# Fitting a nanobody to an acyl carrier protein

A glutamate sits just after a proline in a surface loop of this target, an acyl carrier protein from Cystobacterineae, placing a negative charge beside a small nonpolar ring. A second, aspartate-bearing loop and neighbouring helices complete the site.

The target sequence is: MNRDALKKTVLDALSTVAPELAPSTLRPDEPLREQLDIDSFDFLQCIVEVDRVLGVSIPEEDYGRLATLDGFVDYLARRLAAPGTQSSLPTQESGR

The starting nanobody is: EVQLVESGGGLVQAGGSLRLSCVASGIILGNHRVAWYRQPPGNERDWVATIKRRRTYYADSVKGRFTVSRDNAKNTLYLQMNSLEPEDTATYYCWDVRSRIWGQGTLVTVSS

This is the structural model for those sequences.
């Protein structure tokens, strides 16, 4: 999945917890929680939504890496580029 | 058991005002984020306004004309709509972000 698609996924997840989000006004290198006035519960819901869409379970010790839009997207890119499997994702035989 | 019920919609002439209500049951709205959306006929559902604690946010198309508020004692969200235009015609829904529950909607029709 390319970086623009990951960015759209994160923005969509943020919109579920901050419907007033205007993506064009979001500064990608500044803290998301301050810009969107979201608390830790809202942020967790965003993480749950990203897991639902991408299948990427983010452990709590990694939450600090998700503080900005750029950081969130970078984290997801690394998680998806280095799976616990080989590079041939389309050949996974099951929805296991 | 958890419900959001919108009311206050109806037919109003351009330039008029309406106040919508969204009453919650089975949950406490509290100070967390609750929003109004609207779906114009034949179009997608669009965000209108959000309230969290004392902060309010508005879509550009309604800013200055609409005011969102809530009464925690009544567990109710309000949308005061002034200077209504025919383009405001839509079904209006409330959305509780925390519970992810939509109301059933209330129709607002603004005639010229």
């Amino acid at each position: 999945m390319n970086r623009d698609a990951l960015k759209k996924t994160v923005l969509d997840a943020l919109s579920t917890v901050a419907p007033e989000l205007a993506p064009s006004t979001l500064r990608p290198d500044e803290p998301l929680r301050e810009q969107l006035d979201i608390d830790s519960f809202d942020f967790l819901q965003c993480i749950v939504e990203v897991d639902r869409v991408l299948g990427v379970s983010i452990p709590e010790e990694d939450y600090g890496r998700l503080a900005t839009l750029d950081g969130f997207v970078d984290y997801l890119a690394r998680r998806l580029a280095a799976p616990g499997t080989q590079s041939s994702l389309p050949t996974q035989e099951s929805g296991r | 058991e958890v419900q959001l019920v919108e009311s206050g919609g109806g037919l109003v002439q351009a330039g008029g005002s309406l106040r919508l209500s969204c009453v919650a049951s089975g949950i406490i709205l509290g100070n967390h984020r609750v929003a109004w959306y609207r779906q114009p006929p034949g179009n997608e559902r669009d965000w209108v306004a959000t309230i969290k604690r004392r902060r309010t946010y508005y879509a550009d198309s309604v800013k200055g004309r609409f005011t969102v508020s809530r009464d925690n004692a009544k567990n109710t969200l309000y949308l005061q709509m002034n200077s209504l235009e025919p383009e405001d015609t839509a079904t209006y829904y409330c959305w509780d972000v925390r519970s992810r529950i939509w109301g059933q909607g209330t129709l607002v029709t603004v005639s010229s």

All structures and changes in binding here are computed, and none has been confirmed by measurement. Numbering runs sequentially along each chain, without an antibody scheme. Each variant alters the nanobody and is compared with the current lead, initially the starting design.

## R33->K + Y57->R + V97->Y

Would the binder bind better or worse after these replacements? Much worse, the prediction says. In the current lead, CDR1's R33 forms a salt bridge with target E20 and hydrogen-bonds to the backbone of target L36 and D37. CDR2's Y57 rests against that glutamate, and CDR3's V97 against target V17 and P19. The variant has no reliable pose, so its contacts are unknown.

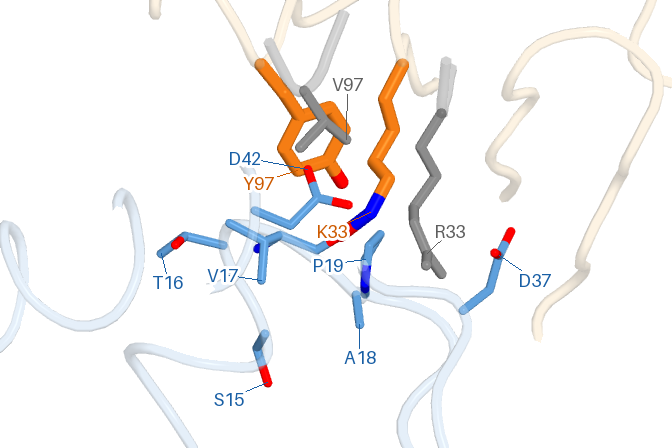
R33->K + V97->Y near target V17, P19 and D37, with old side chains gray, new ones orange and target residues blue. Dashes in these pictures mark polar contacts in a single prediction; the text follows the consensus of the predictions, so the two can differ.

## V97->W + R98->V

How would you characterise this pair's outcome? Predicted binding is severely impaired, with no dependable placement. Tryptophan may crowd target V17 and P19, while valine may be too short to reach target F41 as CDR3's R98 does.

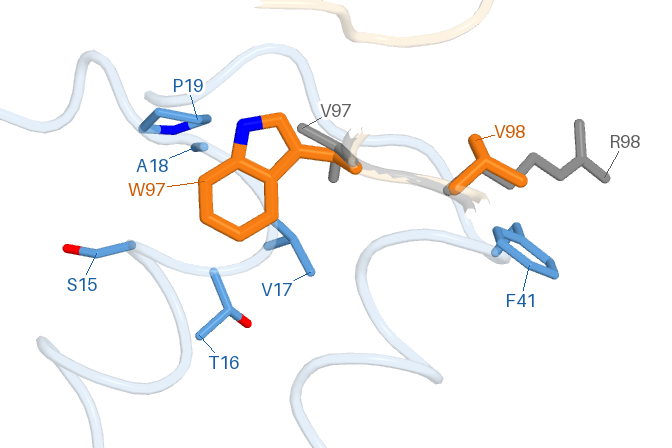
V97->W + R98->V, laid onto the earlier design's pose, near target V17, P19 and F41.

## R33->Q + Y57->S

Is this a better binder, a worse one, or equivalent? A far worse one, as modelled, and its position is uncertain. Glutamine cannot form a salt bridge with target E20, and serine offers little surface in place of the tyrosine ring.

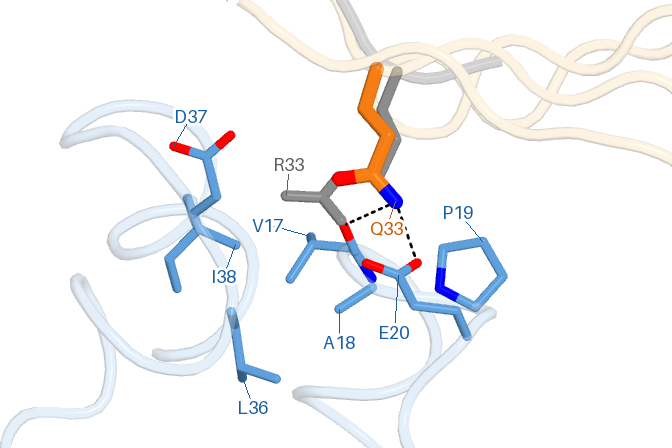
R33->Q near target E20, L36 and D37.

## R33->K + Y57->D

Would binding rise or fall here? It is predicted to fall sharply, leaving no trustworthy pose. Lysine keeps the charge but lacks arginine's broad fan of hydrogen-bond donors, and aspartate may repel target E20.

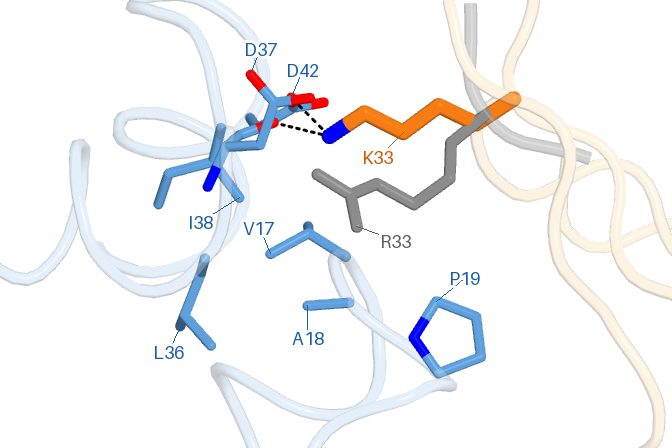
R33->K near target V17, L36 and D37.

## R33->K + R55->V + Y57->F

What is the binding outcome? A large computed loss, without a settled pose. CDR2's R55 only grazes target D37, and phenylalanine preserves the ring at 57. That makes losing R33 a plausible cause, though it is not isolated.

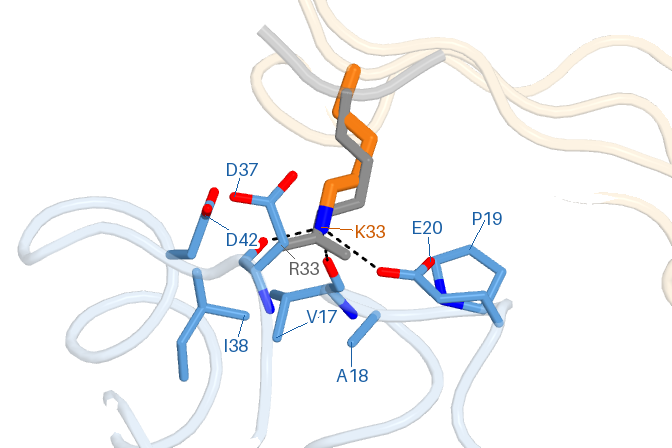
R33->K near target E20 and D37.

## T50->Y + R98->N

Better, worse or equivalent? Far worse in the prediction, which cannot place the binder firmly. CDR2's small T50 lies against target E20, where tyrosine may not fit. Asparagine also shortens the side chain that meets target F41.

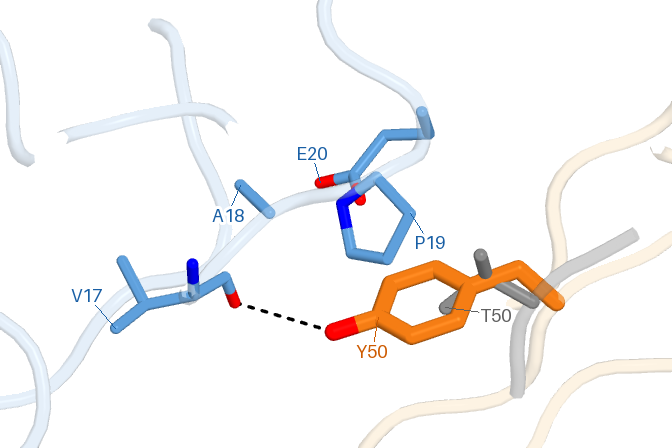
T50->Y near target P19 and E20.

## R98->Q + R100->G

Would this variant bind better or worse? Much worse, by prediction, with its orientation unresolved. In CDR3, R98 leans on target F41 and R100 pairs with target E49. Removing both positive charges may weaken attraction to this acidic surface.

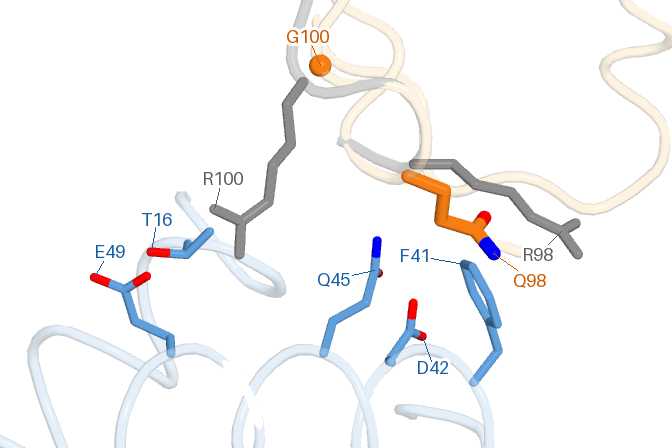
R98->Q + R100->G near target F41, D42 and E49.

## T50->R + Y57->W + V97->I

How does binding respond? It is expected to suffer badly, and no convincing complex emerges. All three side chains grow at existing contacts, two against target E20 and one against target V17 and P19. Crowding could outweigh arginine's favourable charge.

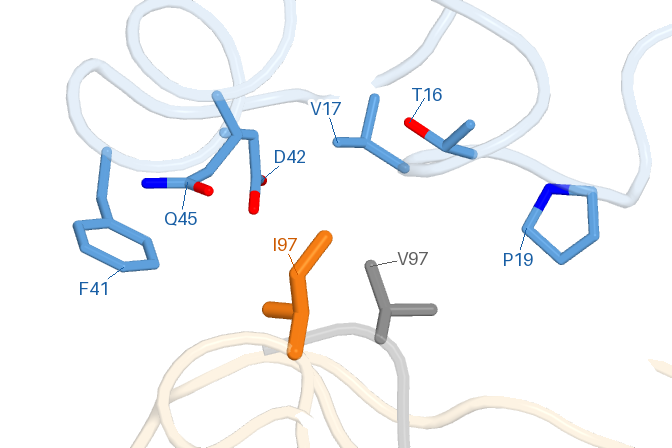
V97->I near target V17 and P19.

## A35->R + R55->L

Is this binder better, worse or about the same? Worse, as computed, and its pose is doubtful. CDR1's A35 sets a methyl group against target P19, a spot probably ill suited to a long, charged arginine. Leucine replaces a residue that only brushes target D37.

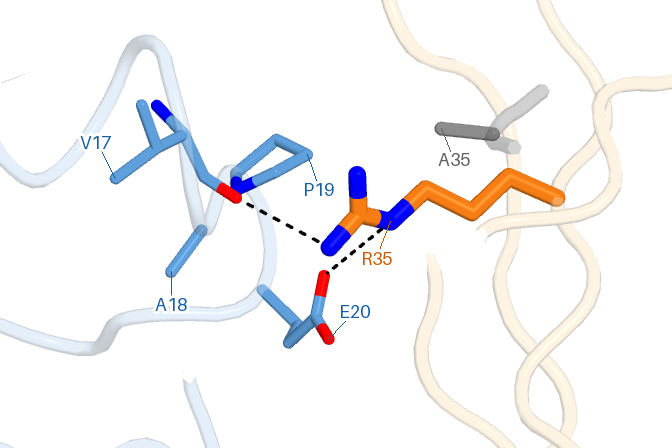
A35->R near target P19 and E20.

## R33->N + R98->F + R100->W

Would these replacements help or hurt? They are predicted to hurt greatly, with no reliable arrangement. Phenylalanine might suit target F41, but the variant gives up the arginines that pair with target E20 and E49.

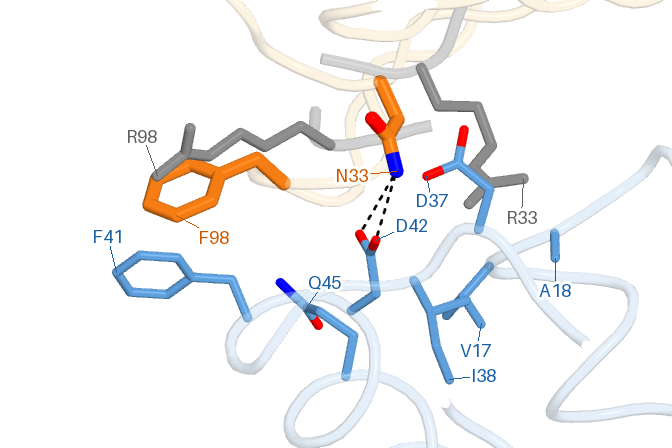
R33->N + R98->F near target V17, D37 and F41.

## R54->E + Y57->F

How would you describe the effect on binding? Predicted binding improves. F57 rests on target E20 as tyrosine does, so the hydroxyl seems dispensable. Position 54 in CDR2 has no steady contact before or after, but the binder's neighbouring R53 gains a salt bridge with target D37. The loop may settle differently, though neither replacement can take sole credit. Both carry forward into the current lead.

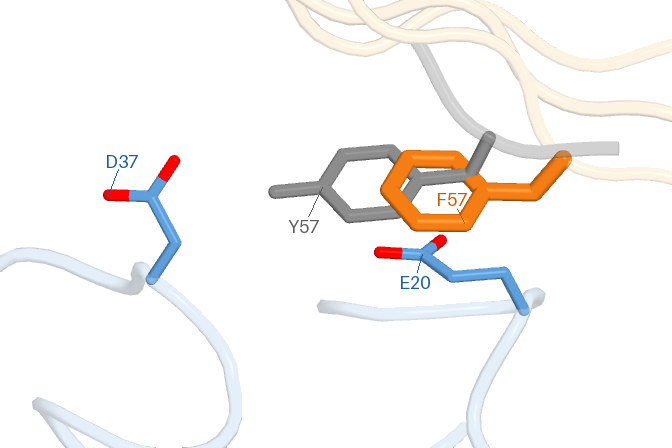
Y57->F near target E20 and D37.

## N31->S + F57->K

Better binder, worse binder, or equivalent? A worse binder, in the model. CDR1 position 31 makes no lasting contact either way. K57 still lies against target E20 but forms no salt bridge, so a flexible chain may be a poor substitute for the phenyl ring.

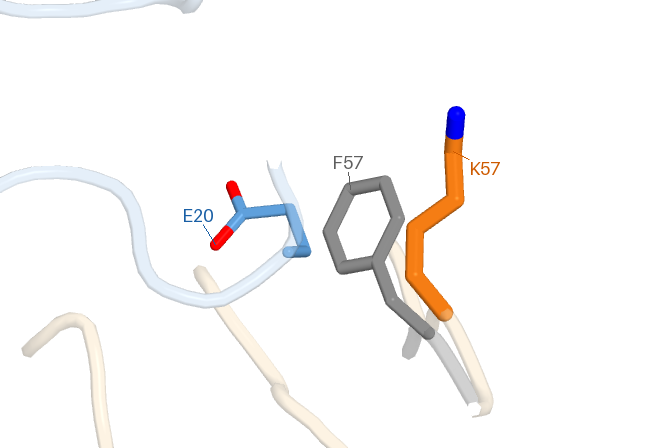
F57->K beside target E20.

## G30->E + N31->L + R53->G

Would the binder bind better or worse now? Better, according to the prediction. Neither CDR1 position touches the target steadily, before or after. Glycine gives up the R53 salt bridge to target D37, but the binder's R55 takes it over, and its T50 gains a hydrogen bond to target E20. Glycine's flexibility may let CDR2 adjust, although the replacements are not separated. All three join the current lead.

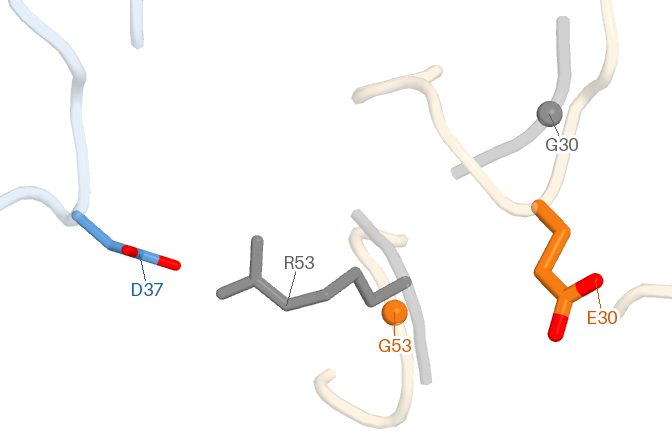
R53->G + G30->E, with target D37.

## I28->T + V97->I

What happens to binding? It is impaired in the prediction. CDR1 position 28 remains without steady contact, and I97 still meets target V17 and P19. However, the binder's Y37 and W95 lose their packing on target P19, and its R33 loses packing on target E20. The extra carbon may nudge the loop away, though I28->T could also contribute.

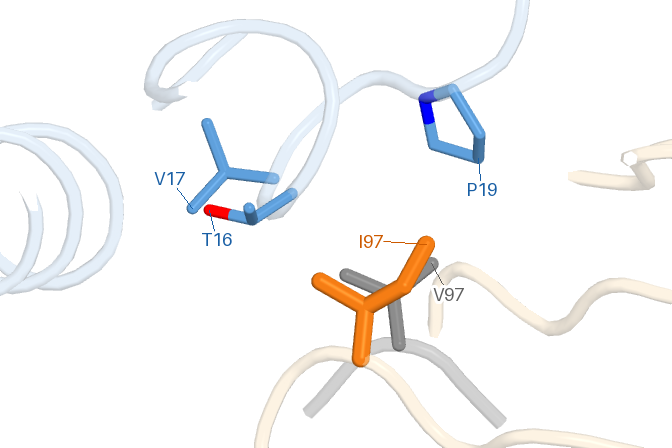
V97->I near target T16, V17 and P19.

## F57->K + V97->K + R100->K

Is this variant better, worse or equivalent? Far worse, as computed, with no secure pose. It removes the ring beside target E20 and puts a charge where valine meets nonpolar target V17 and P19. R100 by now only skims target T16 and Q45, so that replacement probably matters less.

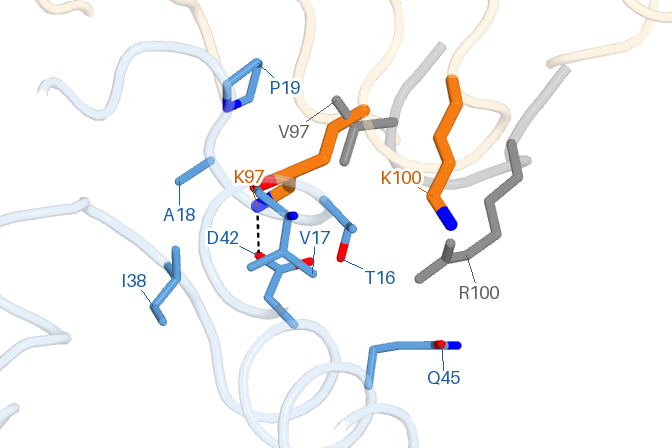
V97->K + R100->K near target T16, V17, P19 and Q45.

## T50->Y + F57->W + R100->G

Would binding strengthen or weaken? It is expected to weaken greatly, and the placement is uncertain. Two bulkier side chains may compete for room at target E20, at the cost of threonine's hydrogen bond. Glycine removes only a marginal contact.

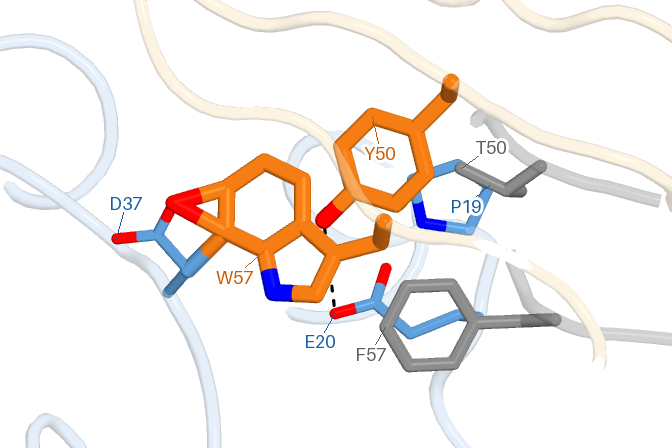
T50->Y + F57->W near target P19, E20 and D37.

## W95->M + S99->T

How would you characterise this CDR3 pair's outcome? Modelled binding improves. W95 packs against target P19, whereas M95 has no steady contact, and position 99 has none either way. The binder's R55 also loses its salt bridge to target D37, so the contacts do not explain the gain. Both replacements enter the current lead.

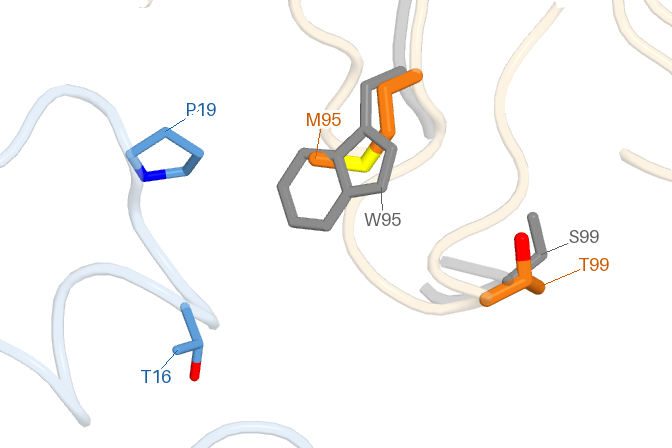
W95->M + S99->T near target T16 and P19.

## R33->M + T50->Y

Better, worse or equivalent? Far worse by prediction, with no credible pose. R33 and T50 both make polar bonds to target E20, and R33 also bonds to the backbone of target V17, L36 and D37. Methionine cannot reproduce that network, and tyrosine may again be too large.

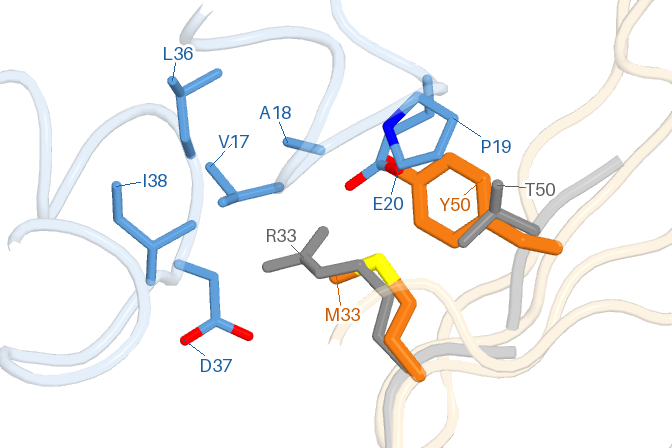
R33->M + T50->Y, laid onto the earlier design's pose, near target V17, E20, L36 and D37.

## What the target wants from a binder

The best design carries G30->E + N31->L + R53->G + R54->E + Y57->F + W95->M + S99->T. It is predicted to bind far better than the start, with a confidently modelled interface.

Its sequence is: EVQLVESGGGLVQAGGSLRLSCVASGIILELHRVAWYRQPPGNERDWVATIKGERTFYADSVKGRFTVSRDNAKNTLYLQMNSLEPEDTATYYCMDVRTRIWGQGTLVTVSS

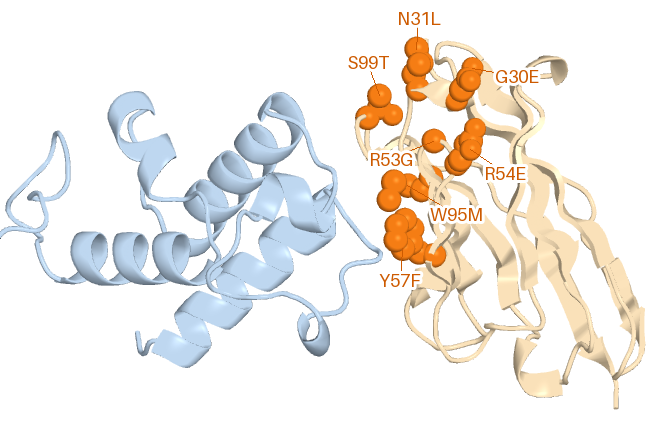
The whole final complex, with the target pale blue, the binder pale orange and side chains that differ from the start as orange spheres.

The predictions favour surrounding target E20 with an arginine at binder position 33, a small hydrogen-bonding threonine at 50 and a phenyl ring at 57. That arginine also ties together the backbones of both target loops. Target P19 takes nonpolar packing from framework Y37 and W47 and from the binder's compact V97, which also covers target V17. Positive side chains suit the aspartates: binder K52 pairs with target D37, and binder R98 pairs with target D39 and D42 while lying against target F41.

The predictions argue against replacing the binder's R33 or R98, enlarging its A35, T50 or V97, or putting a charge at 57. These replacements always come in combinations, so their individual costs are inferred. The room for improvement appears to lie mostly at binder positions bordering this core, with little steady target contact of their own.